Tuning a minibinder against a restriction-modification specificity domain

The target is a protein from Mycoplasmatota that contains a type I restriction-modification DNA specificity domain, and the sequence here may be just one domain of it. The site takes in a strand, the helices beside it and the start of the chain.

Target sequence: MNSKNIEDNFIIDGGGFVSKQEIKNNPGQYPVYSSQTSNNGKMGSINYYKYDGEFITWTTRGALAGSIFYRNEKFSVSNAGLLQAKDNQLSDVKFYYYVLKNSNLRTIMTIGSIPQFTVQMIKNINCIIPDNKEEQEQISNF

The starting minibinder, 66 residues long: QEEKMEAVAEDLLSKETITVDEVKKVLKKHKINPSSFVFVSYQEEDENGKKKPKFLDSFFYFIRNQ

Structure prediction before any mutation:
């Protein structure tokens, strides 16, 4: 078993801003994900992307801050956080998506009238997990 | 298994520091196979600035077939 901090195994990014007007002016096929939970987090589609590949995104503010999504595509974000595995042969992104999605993240986010789940908060999440990826895969295949 | 998970969580919540060794001892006490277990915590500060773990969840982990 290993203790794994999110910051040690993931590149953490976030923020940015894509307005609804910018989407209207630049329509296209690439989703823009925000801090909403409706429509799988998608606020619209634009003709460019900033990210390409396997990520976890999370909602950083609002009543449902800390909502966790799995992405494997070309996309951009507007006020949403991102996790990308530093080495996805050592860190299974779908495993961490499952872990974070099913964790009680809301218990650490109730502050004031508008909850937030910041990059600093995600850095303080620690997981103690099996270090044998092959054994994990055998369990899931039964 | 849900009953064992809750017992493990309560045991771990009583600790100020949660290390791999402490988790192994708790799993052995409750006869849980460590290769299928996940524990998630958040490091929060108390009023004295000391960081301590806050339990978020524990569960069996299954990697879906890919």
């Amino acid at each position: 078993m290993n203790s794994k901090n999110i910051e040690d195994n993931f590149i953490i990014d976030g923020g940015g801003f894509v307005s609804k007007q910018e989407i209207k002016n630049n329509p296209g096929q690439y989703p823009v994900y925000s801090s909403q939970t409706s429509n799988n987090g998608k606020m619209g589609s634009i003709n460019y992307y900033k990210y390409d590949g396997e990520f976890i995104t999370w909602t950083t503010r609002g009543a449902l801050a800390g909502s966790i999504f799995y992405r494997n595509e070309k996309f951009s974000v507007s006020n949403a956080g991102l996790l990308q595995a530093k080495d996805n042969q050592l860190s299974d992104v779908k495993f961490y998506y499952y872990v974070l999605k099913n964790s009680n993240l809301r218990t650490i986010m109730t502050i004031g009238s508008i909850p937030q789940f910041t990059v600093q908060m995600i850095k303080n999440i620690n997981c103690i997990i099996p270090d044998n990826k092959e054994e994990q895969e055998q369990i899931s295949n039964f | 298994q849900e009953e064992k998970m809750e017992a493990v969580a309560e045991d771990l919540l009583s600790k100020e520091t949660i290390t791999v060794d402490e988790v192994k001892k708790v799993l052995k006490k409750h006869k849980i196979n460590p290769s299928s277990f996940v524990f998630v915590s958040y490091q929060e500060e108390d009023e004295n600035g000391k960081k301590k773990p806050k339990f978020l969840d524990s569960f069996f982990y299954f990697i879906r077939n890919q």

All structures and binding effects here are model predictions, and experiments could tell a different story. Each mutant is compared with the baseline, the best design up to that point. Replacements are always in the binder.

1. Q: What's the call on Q43→K, I63→D and R64→L together: keep, cut or indifferent? A: Keep; predicted binding improves, and this becomes the baseline. In the binder's third helix, R64 had no steady contact, whereas L64 rests against target Y98. K43, in the first strand, preserves the glutamine's backbone hydrogen bond and packing with target N124. Position 63 makes no steady contact either way. Meanwhile, binder F59 and Y61 stop packing against Y98, and binder L56 loses its hydrogen bond to target N104. Leucine plausibly suits an aromatic neighbor, but the three replacements share the credit.

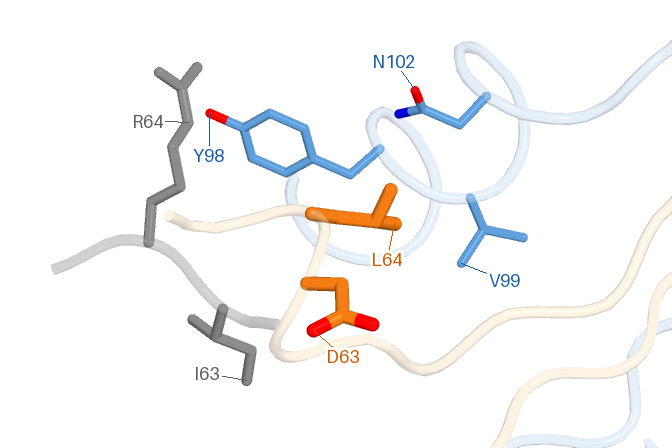
R64→L and I63→D near target Y98, V99 and N102, with the old binder laid onto the new pose, old side chains gray, new ones orange and target residues blue. The close-ups each come from a single predicted structure, whose polar contacts are dashed; the discussion ignores those that don't recur across predictions.

2. Q: Does N33→D help or harm binding? A: It harms predicted binding badly, so the baseline stays. N33 sits in a binder loop with no steady hold on the target, yet with aspartate there the complex cannot be modelled reliably. The replacement adds a negative charge with little change in shape, and the contacts don't explain the result.

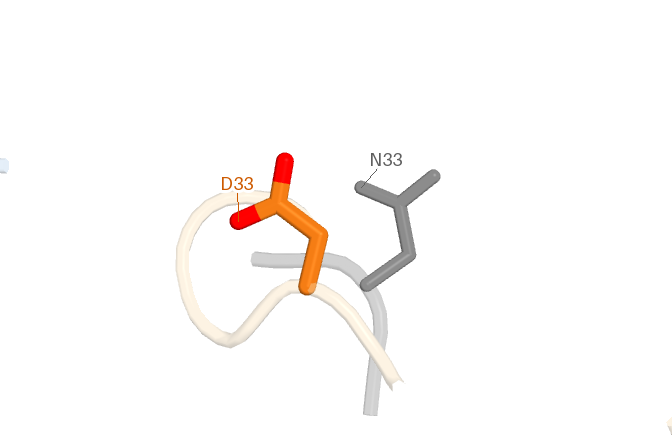
N33→D, with no target residue close enough to be drawn.

3. Q: How does a mutant with Y42→R and N65→Y stack up against the baseline? A: Far behind it in predicted binding. Y42, in the binder's first strand, lies against target I108, M121 and N124, while N65 in the third helix only grazes target Y98. The mutant has no dependable pose. Trading an aromatic ring for a charged chain beside isoleucine and methionine could be costly, though either replacement may be responsible.

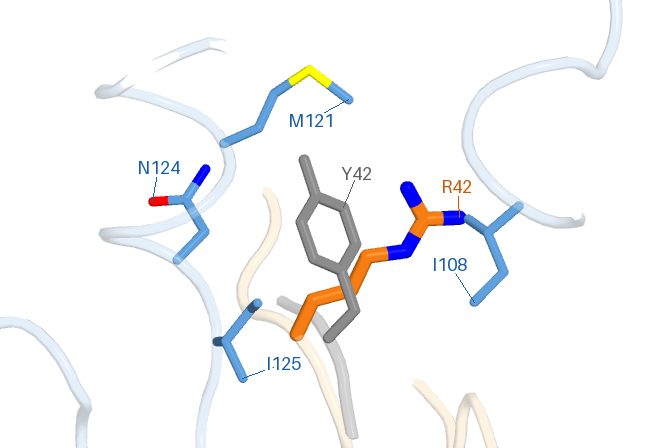
Y42→R with target I108, M121, N124 and I125.

4. Q: Should we expect V40→H with F59→M to keep, gain or lose binding? A: It is likely to lose a great deal. Binder V40, in the first strand, lightly touches target V99, S103 and I125 through C127. Binder F59, in the second strand, brushes target V99, N102 and S103. Neither new side chain can be placed with confidence. Histidine may be too large or polar for the valine's spot, but the loss of the phenylalanine ring could also matter.

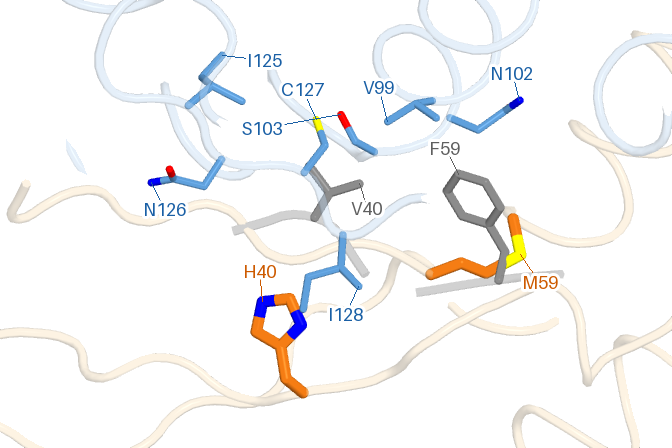
F59→M and V40→H among target V99, N102, S103 and I125 through I128.

5. Q: Is F37→L with F39→Y affinity-enhancing, affinity-reducing or neutral? A: Strongly affinity-reducing, by prediction. Both positions are in the binder's first strand. F37 skims target M1, I128 and P130, and F39 makes a backbone-to-backbone hydrogen bond with I128. No convincing complex emerges for the mutant. Tyrosine can make the same backbone bond, so any trouble at 39 would presumably come from accommodating its added hydroxyl.

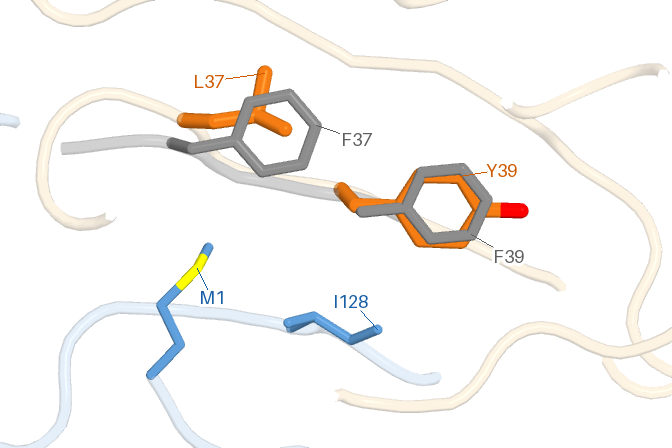
F39→Y and F37→L beside target M1 and I128.

6. Q: Will the target be bound less tightly after L27→M, S36→R and F39→Y? A: Yes, far less tightly, the model predicts. Binder L27, in the second helix, just reaches target M1, the loop residue S36 has no steady partner, and F39 pairs with target I128. The mutant's placement is uncertain. F39→Y is common to this mutant and the previous one, which makes it a suspect without isolating it.

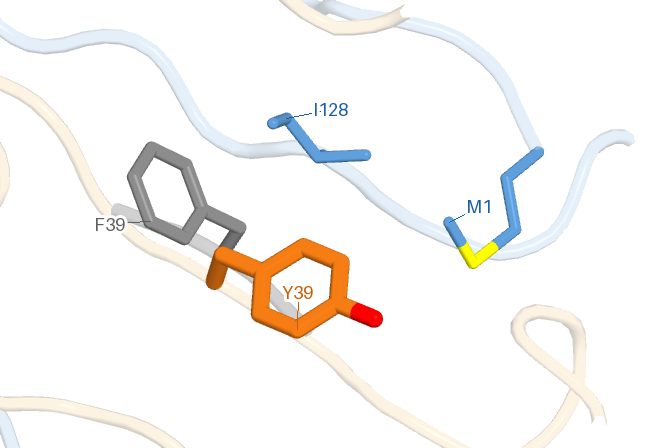
F39→Y next to target M1 and I128.

7. Q: Keep, cut or indifferent on Y42→E with Y61→I? A: Cut; computed binding worsens sharply. Two binder rings go at once: Y42, which meets target I108, M121 and N124, and Y61 in the third helix, which meets target F95. No trustworthy pose remains. Glutamate seems a poor partner for a largely nonpolar patch, and isoleucine offers less flat surface than tyrosine, but their effects cannot be separated.

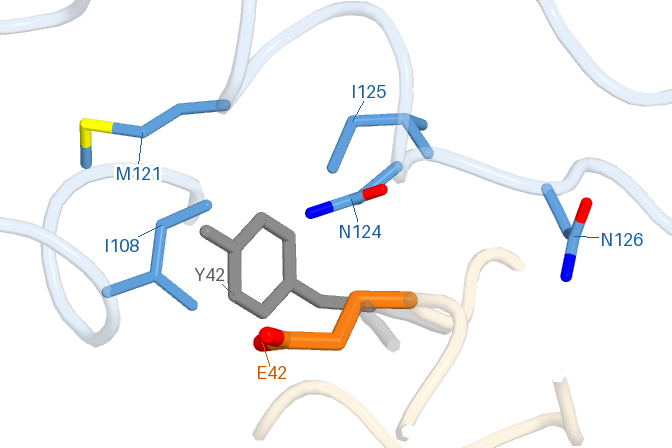
Y42→E with target I108, M121 and N124 through N126.

8. Q: Plainly, do V20→T and V40→H help or harm? A: They do heavy harm to predicted binding. V20, in the binder's second helix, sits against target S3 and I128, and V40 lies lightly along the target strand around I125 to C127. The model cannot settle on a complex. Both replacements put polar groups where valine was, and histidine at 40 has now appeared in two steep losses with different companions.

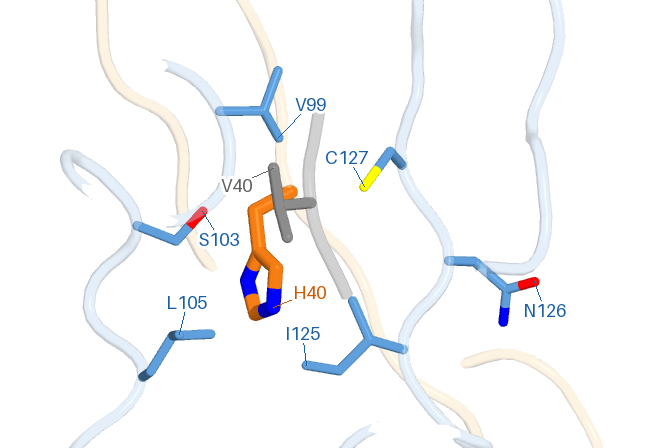
V40→H near target V99, S103, L105 and I125 through C127.

9. Q: Where does F37→M stand against the baseline? A: Far ahead in predicted binding, and it becomes the new baseline. Like the phenylalanine before it, binder M37 only skims target M1, I128 and P130. This lone replacement earns the credit, although its unchanged contacts don't reveal why.

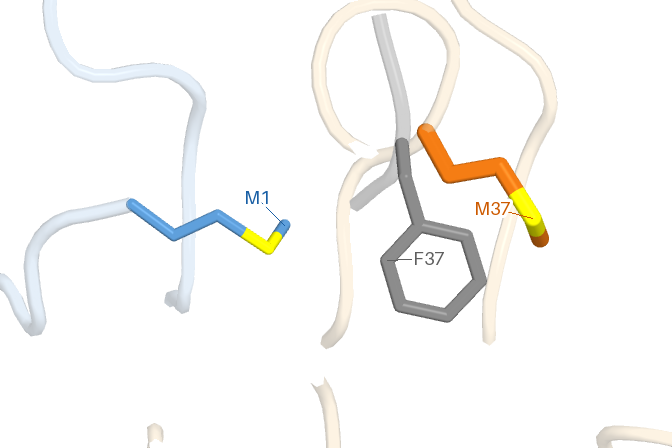
F37→M beside target M1.

10. Q: Is N33→D with S41→T expected to keep, gain or lose binding? A: It is likely to gain, and both replacements carry forward. Binder position 33 still has no steady target contact. In the first strand, T41 retains both serine's backbone pairing with target N126 and its additional hydrogen bond to that residue. Threonine keeps the hydroxyl and generally favors strands, which might help. N33→D fared very badly alone on an earlier baseline, so its effect appears to depend on the surrounding sequence.

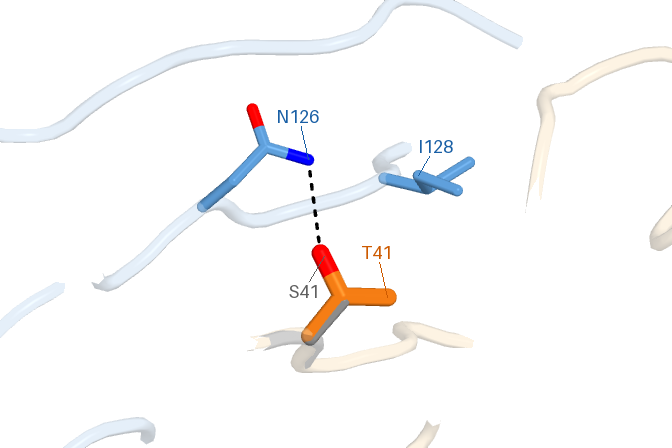
S41→T with target N126 and I128.

11. Q: How would you classify V40→Q: affinity-enhancing, affinity-reducing or neutral? A: Predicted to be severely affinity-reducing. Binder V40 makes only light contact with target V99, S103 and I125 through C127, yet glutamine leaves no reliable pose. This time position 40 changes alone. Taken with the two histidine mutants, it suggests that this spot suits a compact, nonpolar, strand-favoring residue better than a longer polar one.

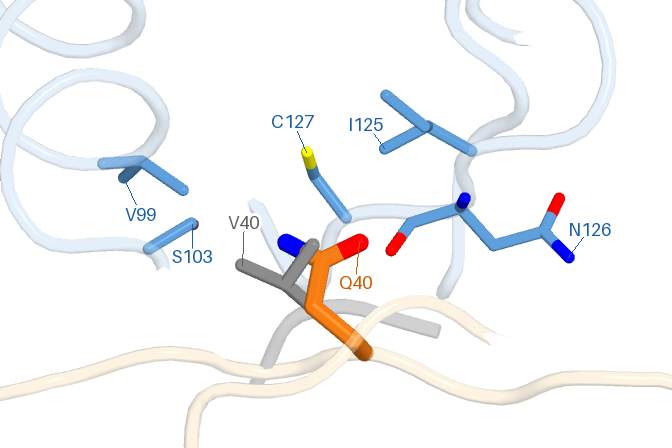
V40→Q near target V99, S103 and I125 through C127.

12. Q: Does V23→M leave the target bound less tightly? A: Yes, less tightly in the prediction, so valine stays. In the binder's second helix, V23 rests against target M1, while methionine meets target I128 instead. Binder F39 also picks up packing with I128, but binder V20 loses M1. The longer side chain appears to trade away some of the helix's hold on the start of the target chain.

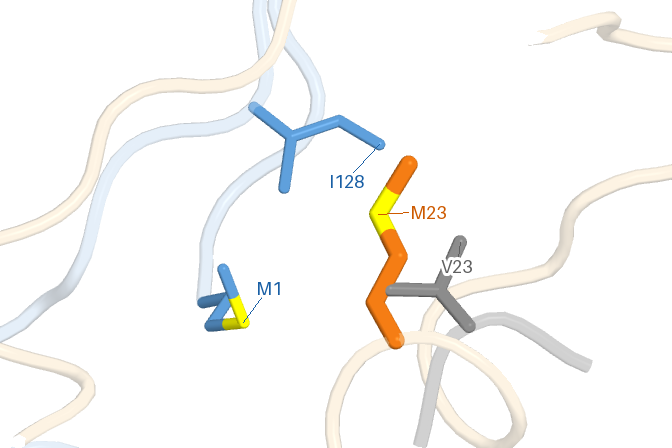
V23→M with target M1 and I128.

13. Q: What's the call on Y42→R and N65→Y on the current baseline: keep, cut or indifferent? A: Cut; predicted binding falls a long way, as it did before. This time there is a pose to inspect. Binder R42 still reaches target I108, but position 65 gives up packing with target Y98 for a faint touch on F142. Binder F62 gains target I139, while binder V20, V23 and L27 all lose M1. The cost may therefore lie in a shift across the interface, beyond the replaced residues themselves.

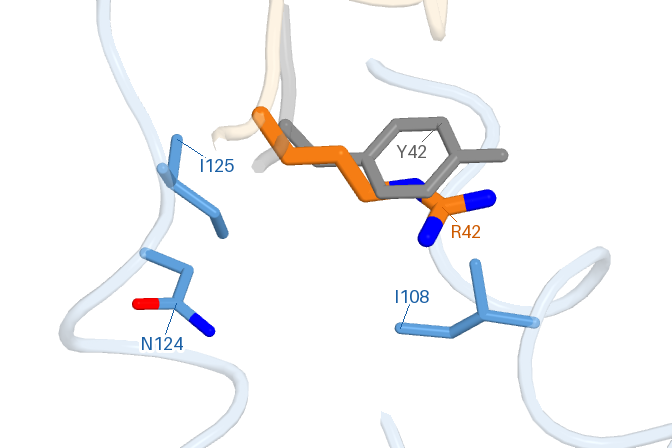
Y42→R beside target I108, N124 and I125.

14. Q: Do Y42→K, D57→L and F62→W help or harm binding? A: They harm it greatly in the model. Binder Y42 lies against target I108, and D57, in the second strand, touches target S103 and hydrogen-bonds to the backbone of N104. F62, in the third helix, has no steady contact. The mutant yields no credible arrangement. Leucine's side chain cannot hydrogen-bond and lysine puts another charge at 42, so there is more than one plausible cause.

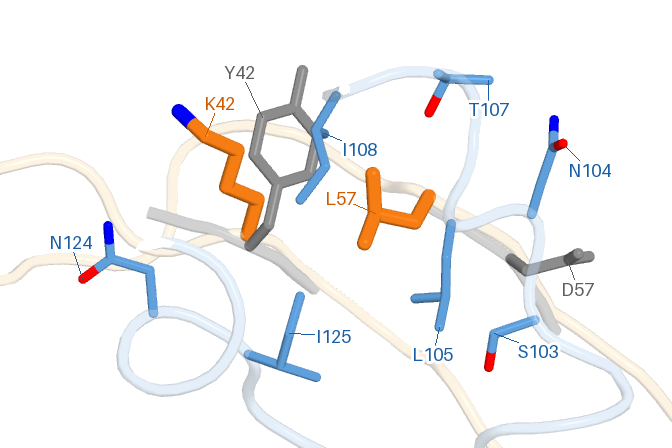
D57→L and Y42→K with target S103, N104, L105, T107, I108, N124 and I125.

15. Q: How does Y42→E with Y61→V compare with the baseline? A: It is predicted to trail by a wide margin. Binder Y42 contacts target I108, and Y61 now spreads across target F95, P130, E135 and I139. The mutant cannot be positioned with any certainty. Valine is probably too short to cover that surface, though the charge at 42 again clouds the blame.

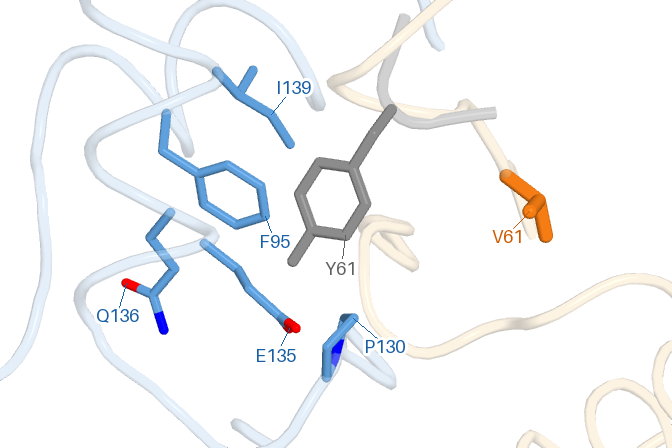
Y61→V near target F95, P130, E135, Q136 and I139, with the mutant laid onto the earlier design's pose.

16. Q: Would M37→Y with F39→V be expected to keep, gain or lose binding? A: It is likely to gain, and it takes over as the baseline. Binder Y37 keeps the light contacts with target M1, I128 and P130 and adds I129. V39 gives up phenylalanine's packing with M1 but preserves the backbone bond to I128, and binder V23 now meets I128 as well. A smaller, strand-favoring residue at 39 may let its neighbors settle, although neither replacement is tested alone.

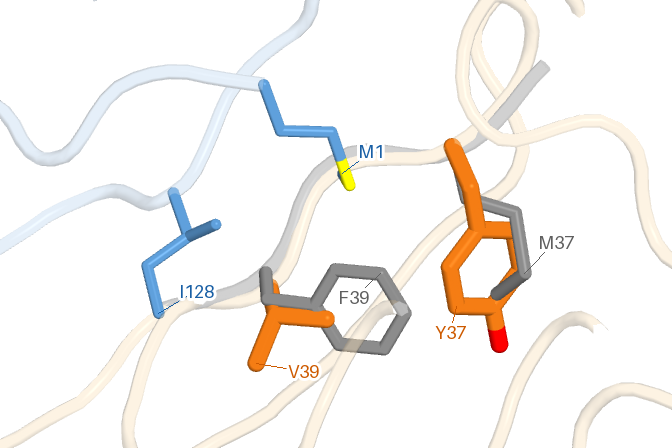
F39→V and M37→Y beside target M1 and I128.

17. Q: Is Y37→E with K43→Y affinity-enhancing, affinity-reducing or neutral? A: Markedly affinity-reducing, as computed. Local contacts hardly change: binder E37 brushes the same target residues, and Y43 keeps the backbone bond and packing with target N124. Farther off, binder L64 loses its packing with target F95 and its backbone hydrogen bond to N102, and binder N65 loses target Y98. A charge in the nonpolar surroundings of 37 may unsettle the fit, but the tyrosine could contribute too.

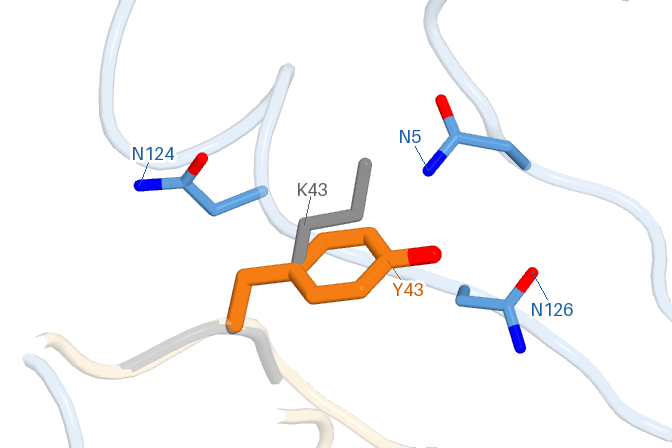
K43→Y with target N5, N124 and N126.

18. Q: Will the target be held less tightly after N65→F? A: No, more tightly according to the prediction, and the replacement is kept. Binder N65 lay against target Y98 and hydrogen-bonded to the backbone of I139. F65 has no steady target contact, and binder L64 also loses its hydrogen bond to target N102. These contacts don't account for the gain. Phenylalanine might suit the end of the binder's helix better, but that is a guess.

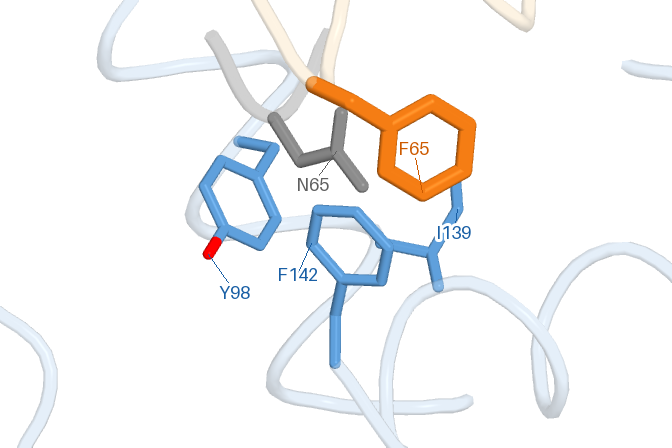
N65→F with target Y98, I139 and F142.

That last mutant is the best design overall, with a confidently modelled interface and predicted binding far better than the start. It carries N33→D, F37→Y (by way of methionine), F39→V, S41→T, Q43→K, I63→D, R64→L and N65→F.

Final sequence: QEEKMEAVAEDLLSKETITVDEVKKVLKKHKIDPSSYVVVTYKEEDENGKKKPKFLDSFFYFDLFQ

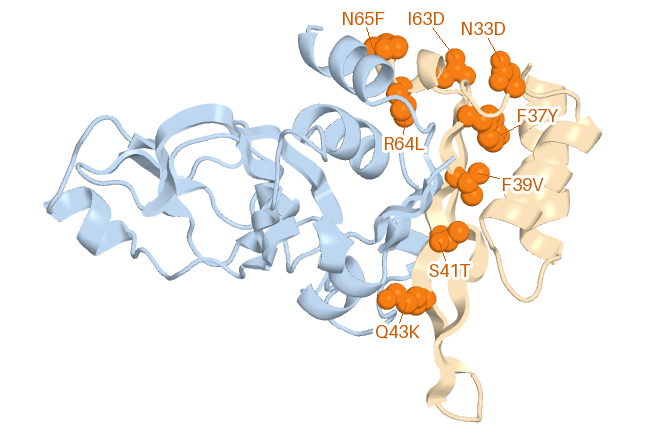
The whole final complex, with the target pale blue, the binder pale orange and the side chains that differ from the start as orange spheres.

So what does this target want? The predictions favor a binder strand whose positions 39, 41 and 43 pair through the backbone with target I128, N126 and N124. Valine, threonine and lysine serve there, with a compact valine at 40 and tyrosine at 42 against target I108. Methionine or tyrosine works at 37, the latter alongside V39.

On one side of that strand, the predictions favor nonpolar contact with target M1 and I128, led by binder V20 and V23 and supported at M1 by L27 and P34. On the other, they favor tyrosine at binder 61 against target F95 and P130, and leucine at 64 against F95, Y98 and V99. Binder D57 and F59 cover target N102 through N104, with the aspartate supplying a hydrogen bond. Phenylalanine is favored over asparagine at 65, without a steady contact to explain it.

The clearest things to avoid are glutamine at 40 and methionine at 23, each predicted to weaken binding on its own. Histidine at 40, tyrosine at 39, a charge at 37 or 42, and smaller aliphatic residues at 61 are also disfavored, with the caveat that each was only tried alongside other replacements.